# Sequence edits in a nanobody against a bacterial heavy-metal-associated domain

The target is a heavy-metal-associated domain-containing protein from Bacteria. Residues are numbered sequentially along each chain as shown.

Target sequence: MMIQEKFLVGGMTCSACSAHVQKAVEEQAGVQSVSVNLLTNSMKVEFDQNAVSEKEIIAAVEQEGYSSFRQS

Starting nanobody, the first parent: QVQLQESGGGLVQAGGSLRLSCAASGYTVSRLLMGWYRQAPGKEREFVAAIFPLGDTAYADSVKGRFTISRDNAKNTVYLQMNSLKPEDTAVYYCAARIPYDYDNDYWGQGTQVTVSS

Structure prediction before any mutation:
């Protein structure tokens, strides 16, 4: 089942940082799309919740050295 | 084990200001992802503001420019300064925390009531 959720992302200081986060999340199996917003310190992720969990998305961000917190 | 205690809620006139506090124990606040959420009667809990370990912040669109989240590491406390308050800001405000790399636990305070009268 494809859903879209918004995540908070901390520690991004430039466009290279947002590209690293976007790539790391996009590489997770089950993620359809990622849109990272540096101005709001957030990202919108479309994913299949049967293939990937919110926890796995957060873990992908944190393994790159950034922070993530679910908006809801 | 992280424990969070909110304080500073109350009744305030529209246009007024209020500062909420969230005292943390059991973990250093500067290493936590800390945030404020609010829930009005009959509505879903919504995000208000967050502060990340590096000190960068995020805000909901509805509060941007009016609310400021900040941190006092010496007191192990996070604050929410709420200015230009509106009746629609009336809610129970919750402090929340997450430890980086801990994917199983979220920590929540008990909530503090903020009521904005016209």
């Amino acid at each position: 089942m494809m859903i879209q959720e918004k995540f908070l992302v901390g520690g991004m200081t430039c466009s290279a940082c947002s590209a690293h986060v976007q790539k790391a999340v996009e590489e997770q199996a089950g993620v359809q799309s990622v849109s990272v917003n540096l101005l709001t310190n957030s990202m919108k992720v479309e994913f299949d919740q049967n293939a990937v969990s919110e926890k796995e998305i957060i873990a992908a961000v944190e393994q790159e050295g950034y922070s993530s917190f679910r908006q809801s | 084990q992280v424990q969070l205690q909110e304080s500073g809620g109350g009744l305030v006139q529209a246009g007024g200001s209020l500062r909420l506090s969230c005292a943390a124990s059991g973990y250093t606040v500067s290493r936590l992802l800390m945030g404020w959420y609010r829930q009005a009667p009959g509505k879903e809990r919504e995000f208000v503001a967050a502060i990340f370990p590096l000190g960068d912040t995020a805000y909901a669109d509805s509060v941007k420019g009016r609310f400021t989240i900040s941190r006092d590491n010496a007191k192990n406390t996070v604050y929410l300064q709420m200015n230009s308050l509106k009746p629609e800001d009336t809610a129970v405000y919750y402090c929340a925390a997450r430890i980086p790399y801990d994917y199983d636990n979220d920590y929540w305070g008990q909530g503090t009531q903020v009521t904005v009268s016209s």

All structures and effects described here are computed predictions, and no experiment has tested them.

## Arginine 98 to lysine

The first mutant changes arginine 98, in CDR3 of the binder, to lysine, and the predicted effect is positive. In the parent, Arg98 forms a salt bridge with Glu62 on a target helix, hydrogen-bonds to the backbone of target Ser68 and lies against target Phe69. Lys98 keeps the salt bridge and the Phe69 contact but loses the hydrogen bond. Elsewhere, binder Asp106 gains contact with Phe69, while binder Asp56 loses its contact with target Gly10. Lysine preserves the positive charge that Glu62 favors, although the contacts do not show why it should surpass arginine. The edit is carried forward.

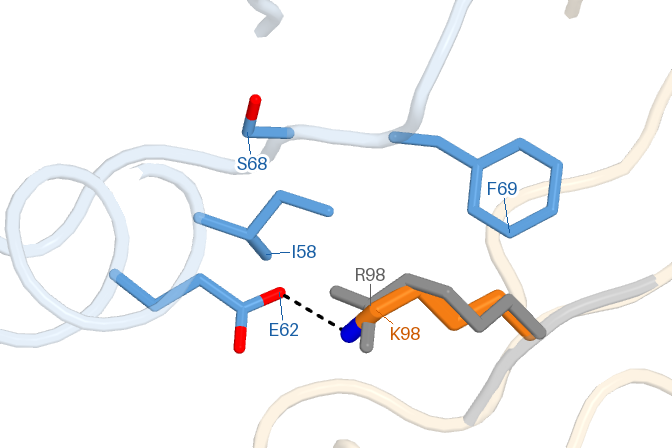
Arginine 98 to lysine, with target residues Ile58, Glu62, Ser68 and Phe69; the old side chain is gray, the new one orange and the target blue. Each close-up shows one of several predicted models, with close polar atoms joined by dashes; the text goes by what most predictions agree on, which may be fewer bonds.

## Phenylalanine 52 to tryptophan

Changing phenylalanine 52, in CDR2, to tryptophan is predicted to bind much more weakly. In the parent, Phe52 rests on target Leu8, Val9 and Gly10, a largely nonpolar strand segment. The model finds no reliable position for Trp52. Both side chains are aromatic, so the likelier problem is size: the bulkier tryptophan may not fit where phenylalanine does. The parent is unchanged.

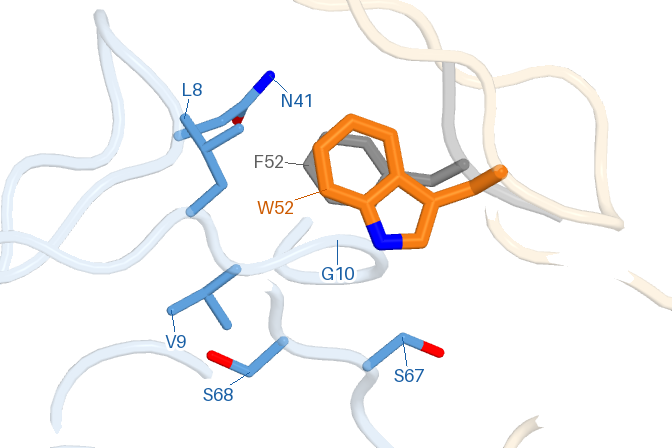
Phenylalanine 52 to tryptophan, with target residues Leu8, Val9, Gly10, Asn41, Ser67 and Ser68.

## Phenylalanine 52 to tryptophan with aspartate 56 to histidine

This mutant pairs the tryptophan edit with a second CDR2 edit, aspartate 56 to histidine, and is expected to reduce affinity sharply. The parent's Asp56 side chain hydrogen-bonds to the backbone of target Gly11, in a loop beside the strand that Phe52 covers. Neither new side chain is placed with confidence. Since Trp52 alone also has a large negative effect, histidine's own share cannot be separated. The parent stays in place.

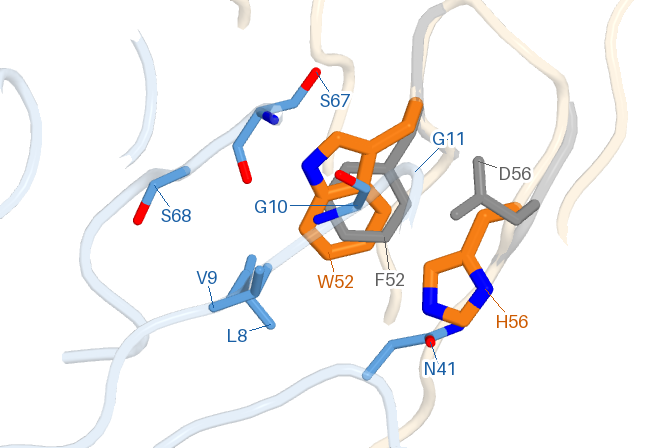
Phenylalanine 52 to tryptophan and aspartate 56 to histidine, laid onto the earlier design's pose, with target residues Leu8, Val9, Gly10, Gly11, Asn41, Ser67 and Ser68.

## Alanine 96 to leucine

With alanine 96, at the start of CDR3, changed to leucine, the mutant is predicted to bind more weakly. Ala96 has no steady contact with the target, and Leu96 only grazes Phe69. Binder Asp56 regains contact with Gly10, but Lys98 loses its salt bridge with Glu62 and Asp106 its contact with Phe69. Losing the charge pairing probably outweighs the little that leucine adds. The edit is not kept.

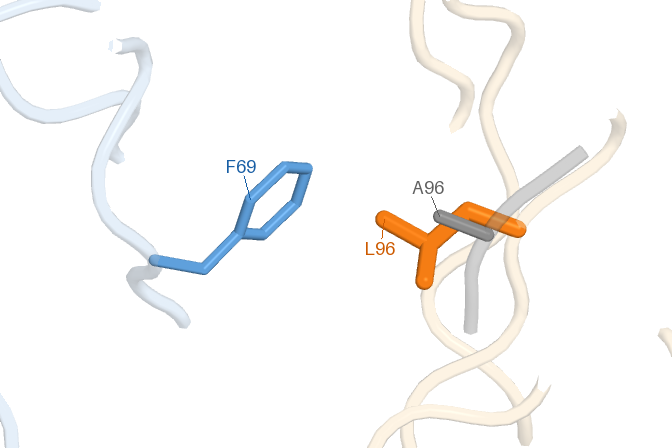
Alanine 96 to leucine, with target residue Phe69.

## Aspartate 106 to glycine

Replacing aspartate 106, late in CDR3, with glycine is expected to enhance affinity by a large margin. Asp106 lies against target Phe69 in the parent; Gly106 has almost no contact there. Instead, binder Trp108, in the framework just after the loop, now meets Phe69. There are losses too: Tyr103 leaves target Ile58 and Ala59, and Asp104 gives up its salt bridge with target Lys55. A plausible reading is that an aromatic partner suits Phe69 better than a charged aspartate, and that the small glycine makes room for it. This mutant becomes the parent.

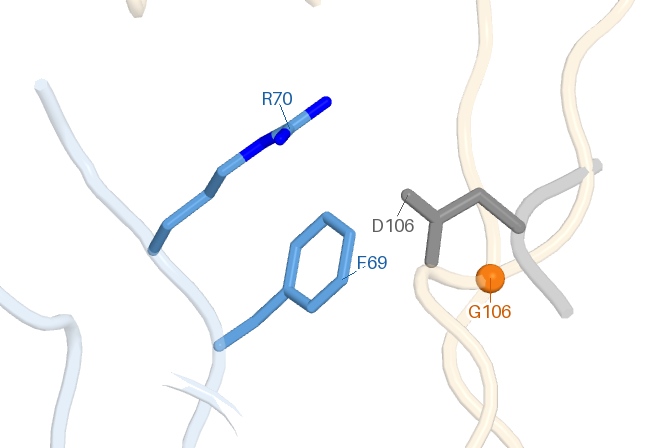
Aspartate 106 to glycine, with target residues Phe69 and Arg70.

## Proline 100 to arginine

Proline 100, in CDR3, becomes arginine, and the predicted effect is neutral. Pro100 has only marginal contact with target Glu62. Arg100 lies along Glu62 and Gly65, and its side chain hydrogen-bonds to the backbone of Gly65. Binder Tyr103 also regains Ile58 and Ala59 and makes a backbone hydrogen bond to Lys55. These extra contacts bring no predicted gain, and the model gives no clear reason. The parent keeps proline.

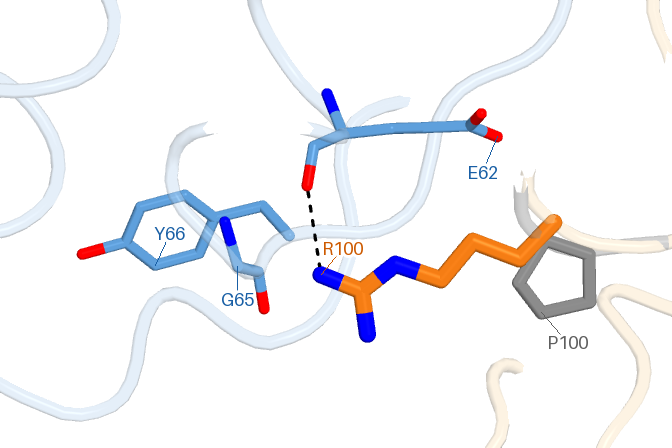
Proline 100 to arginine, with target residues Glu62, Gly65 and Tyr66.

## Aspartate 56 to glutamate

Lengthening aspartate 56 to glutamate, within CDR2, is expected to reduce affinity. The charge is the same, and the side chain still hydrogen-bonds to the backbone of target Gly11. Glu56 even adds contact with Gly10, and binder Ala50 touches target Leu8. The contacts therefore do not account for the decline; the longer side chain may simply suit this site less well. Aspartate remains in the parent.

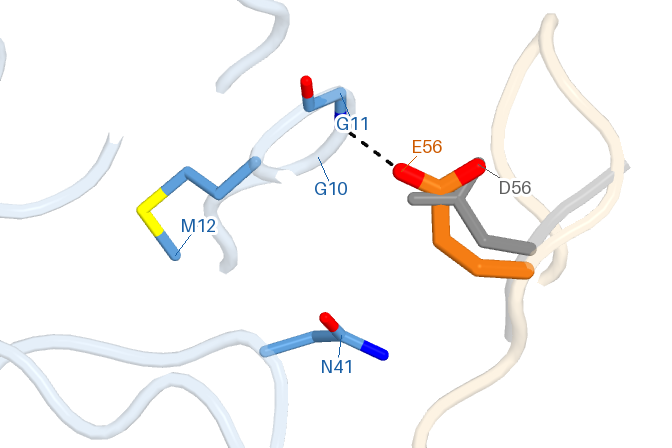
Aspartate 56 to glutamate, with target residues Gly10, Gly11, Met12 and Asn41.

## Proline 100 to leucine

A second edit at position 100, proline to leucine, leaves predicted affinity essentially unchanged. The slight contact with target Glu62 gives way to one with target Ser67, and binder Ala50 again reaches Leu8. Ser67 is small and polar, so it probably offers leucine little. The parent is retained.

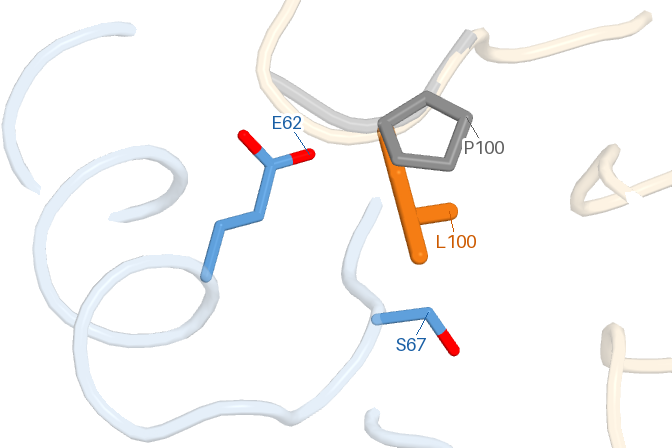
Proline 100 to leucine, with target residues Glu62 and Ser67.

## Alanine 96 to leucine with proline 100 to arginine

Combining leucine at 96 with arginine at 100 gives a mutant predicted to bind about as tightly as the parent. Leu96 now makes a proper contact with target Phe69, and Arg100 repeats its contacts with Glu62 and Gly65. Binder Leu54 gains Gly11 and Tyr101 gains target Gln63, while Leu33 loses Phe69 and Tyr103 loses Lys55. These gains and losses may offset one another. Neither edit enters the parent.

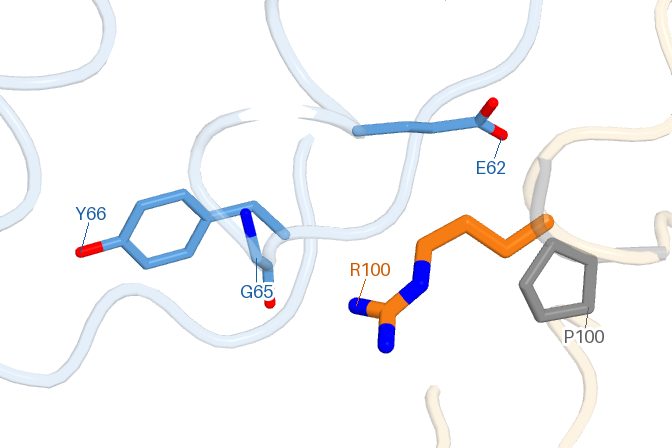
Proline 100 to arginine in the double mutant, with target residues Glu62, Gly65 and Tyr66.

## Glycine 106 to isoleucine

Glycine 106 is changed to isoleucine, and the predicted effect is strongly negative. Ile106 contacts target Phe69 directly, and Tyr103 regains Ile58, Ala59 and a hydrogen bond to Glu62. What disappears is the contact between binder Trp108 and Phe69. As with aspartate earlier, a side chain at 106 coincides with the absence of that aromatic pairing, probably because it takes up the space. Glycine stays.

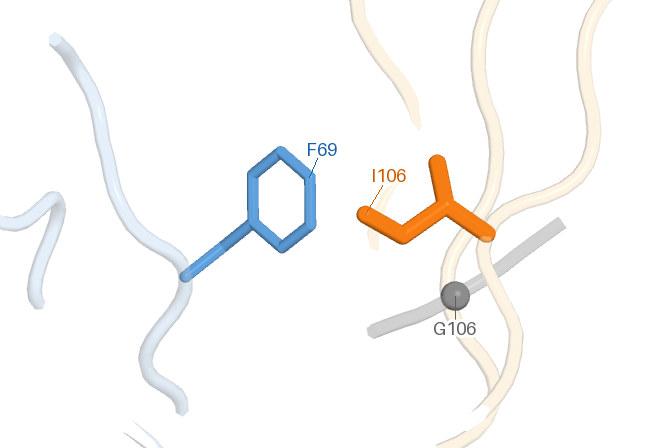
Glycine 106 to isoleucine, with target residue Phe69.

## Alanine 96 to leucine with isoleucine 99 to arginine

This mutant joins leucine at 96 with another CDR3 edit, isoleucine 99 to arginine, and is predicted to bind more tightly. Leu96 sits against target Phe69, whereas position 99 only skims Glu62 before and after. Lys98 recovers the hydrogen bond to the backbone of Ser68, Leu54 reaches Gly11 and Tyr103 reaches Ala59. In exchange, Leu33 leaves Phe69 and the Tyr101 side chain loses its hydrogen bond to the backbone of Glu62. Arginine's positive charge may help near acidic Glu62, but no mutant isolates either edit in this parent. Both are carried forward.

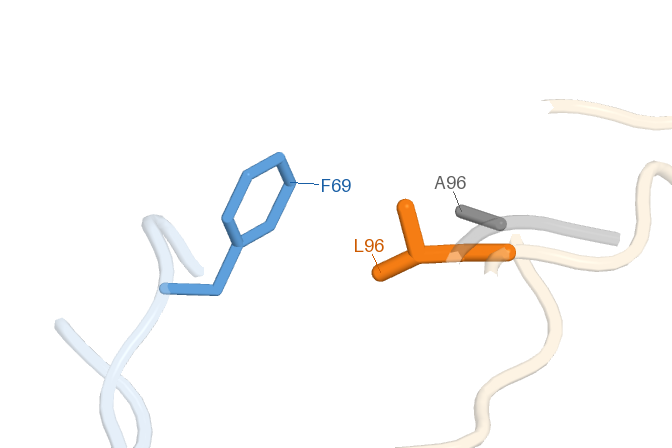
Alanine 96 to leucine in the double mutant, with target residue Phe69.

## Leucine 96 to proline

Substituting proline for leucine 96 is expected to reduce affinity. Pro96 loses the contact with target Phe69. Leu33 returns to Phe69, Tyr101 regains its hydrogen bond to the backbone of Glu62, and Tyr103 touches Ile58; but Leu54 leaves Gly11, Lys98 loses its hydrogen bond to the backbone of Ser68, and Asp104 leaves Lys55. The smaller proline probably cannot replace leucine's nonpolar contact with Phe69. The parent keeps leucine.

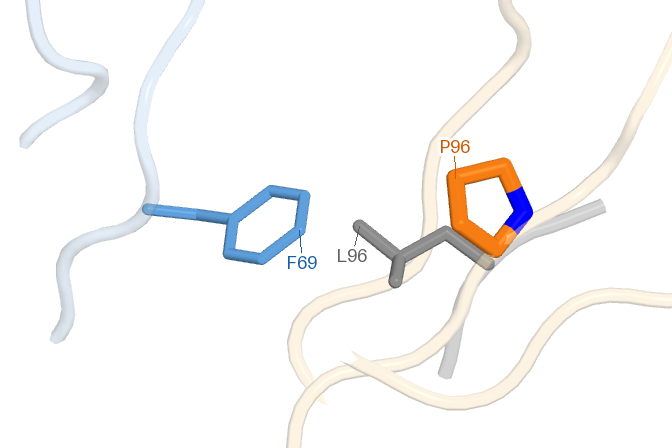
Leucine 96 to proline, with target residue Phe69.

## Lysine 98 to asparagine

Lysine 98 gives way to asparagine, with a large loss of predicted affinity. In this parent, Lys98 combines a salt bridge with target Glu62, a hydrogen bond to the backbone of Ser68 and contact with Phe69. Asn98 has no dependable modelled position. Being uncharged, asparagine cannot form the salt bridge, which is the likeliest reason for the decline. The edit is dropped.

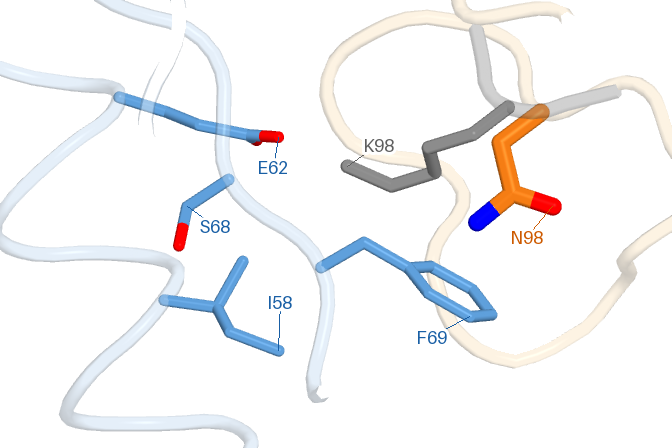
Lysine 98 to asparagine, with target residues Ile58, Glu62, Ser68 and Phe69.

## Leucine 96 to arginine with arginine 99 to leucine

Here leucine 96 becomes arginine and arginine 99 becomes leucine, and the mutant is predicted to bind far more weakly. Arg96 still lies against target Phe69, but Leu99 has no steady contact. Tyr103 gains Ile58 and Asp104 forms a salt bridge with Lys55, yet Leu33 loses Ser67, Tyr37 its hydrogen bond to the backbone of Arg70, and Lys98 its hydrogen bond to the backbone of Ser68. Moving the positive charge from 99 to 96 may be unfavorable, though the two edits cannot be judged separately. The parent is unchanged.

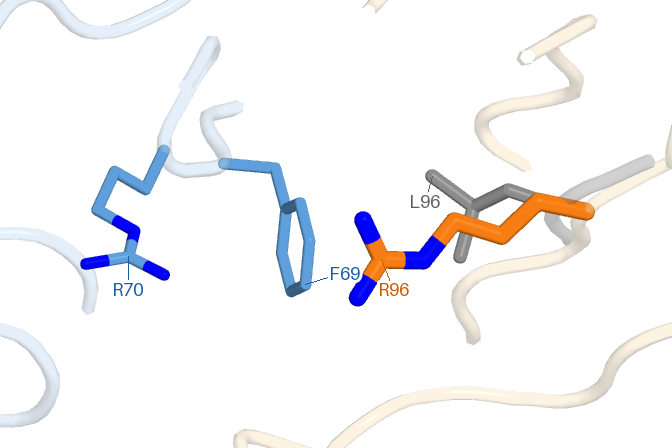
Leucine 96 to arginine in the double mutant, with target residues Phe69 and Arg70.

## Asparagine 105 to threonine

Exchanging asparagine 105, in CDR3, for threonine makes no real difference to predicted affinity. Both side chains only brush target Phe69, and no other contact changes. Swapping one small polar residue for another at the margin of the interface plausibly matters little. Asparagine is kept.

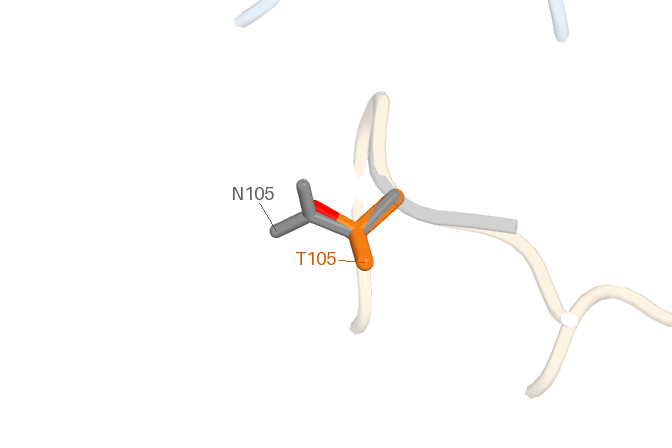
Asparagine 105 to threonine, with no target residue close enough to be drawn.

## Leucine 33 to tyrosine

For leucine 33, in CDR1, the edit is to tyrosine, and the predicted effect is strongly negative. Leu33 rests on target Ser67 and Ser68 in the parent, while Tyr33 cannot be placed with confidence. Tyrosine is larger and carries a hydroxyl group, so it may not fit the space that leucine fills. The parent remains as it is.

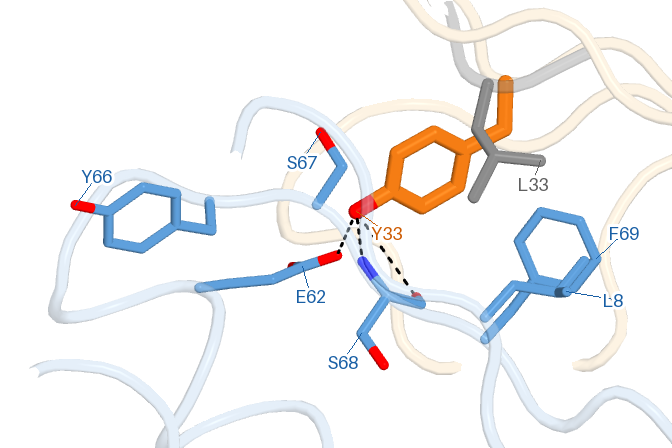
Leucine 33 to tyrosine, with target residues Leu8, Glu62, Tyr66, Ser67, Ser68 and Phe69.

## Final design

The best design is the parent that carries leucine 96, lysine 98, arginine 99 and glycine 106. It is predicted to bind much more tightly than the starting nanobody, and its interface is modelled with confidence.

Final nanobody: QVQLQESGGGLVQAGGSLRLSCAASGYTVSRLLMGWYRQAPGKEREFVAAIFPLGDTAYADSVKGRFTISRDNAKNTVYLQMNSLKPEDTAVYYCLAKRPYDYDNGYWGQGTQVTVSS

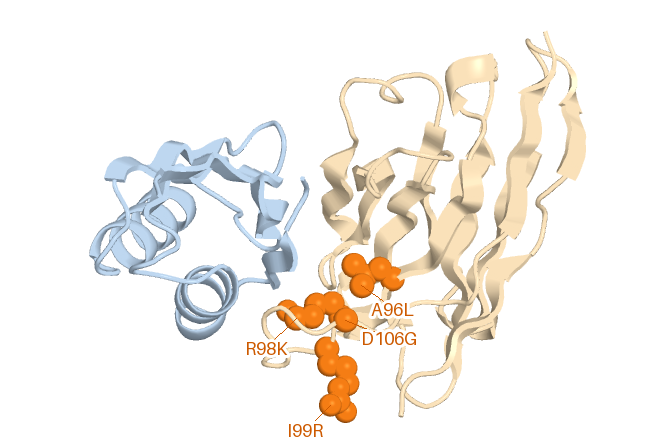
The whole final complex, with the target in pale blue, the binder in pale orange and the side chains that differ from the start as orange spheres.

## What this target wants from a binder

The predictions favor a positive charge at binder position 98, facing target Glu62. Lysine is preferred to arginine, and uncharged asparagine fares badly. Around target Phe69, they favor glycine at 106, where both aspartate and isoleucine do worse, apparently because glycine lets Trp108 make the contact. Leucine at 96 seems useful only in the right setting: alone in an earlier parent it is unfavorable, with arginine 99 it belongs to an improved pair, and in that context proline is worse. The benefit of arginine 99 itself remains unisolated.

On the strand formed by target Leu8, Val9 and Gly10, phenylalanine 52 is favored over the bulkier tryptophan. Next to it, aspartate 56 suits the backbone of Gly11 better than glutamate does. Leucine 33 is likewise preferred to tyrosine against Ser67 and Ser68, though only one replacement is tried there.

Positions 100 and 105 appear tolerant, and added contacts at 100 bring no predicted benefit. The edits to avoid are therefore those that enlarge residues 33, 52 or 106, or remove the charge at 98. A new contact is not in itself a sign of improvement: isoleucine 106 touches Phe69 directly and is still predicted to bind far more weakly.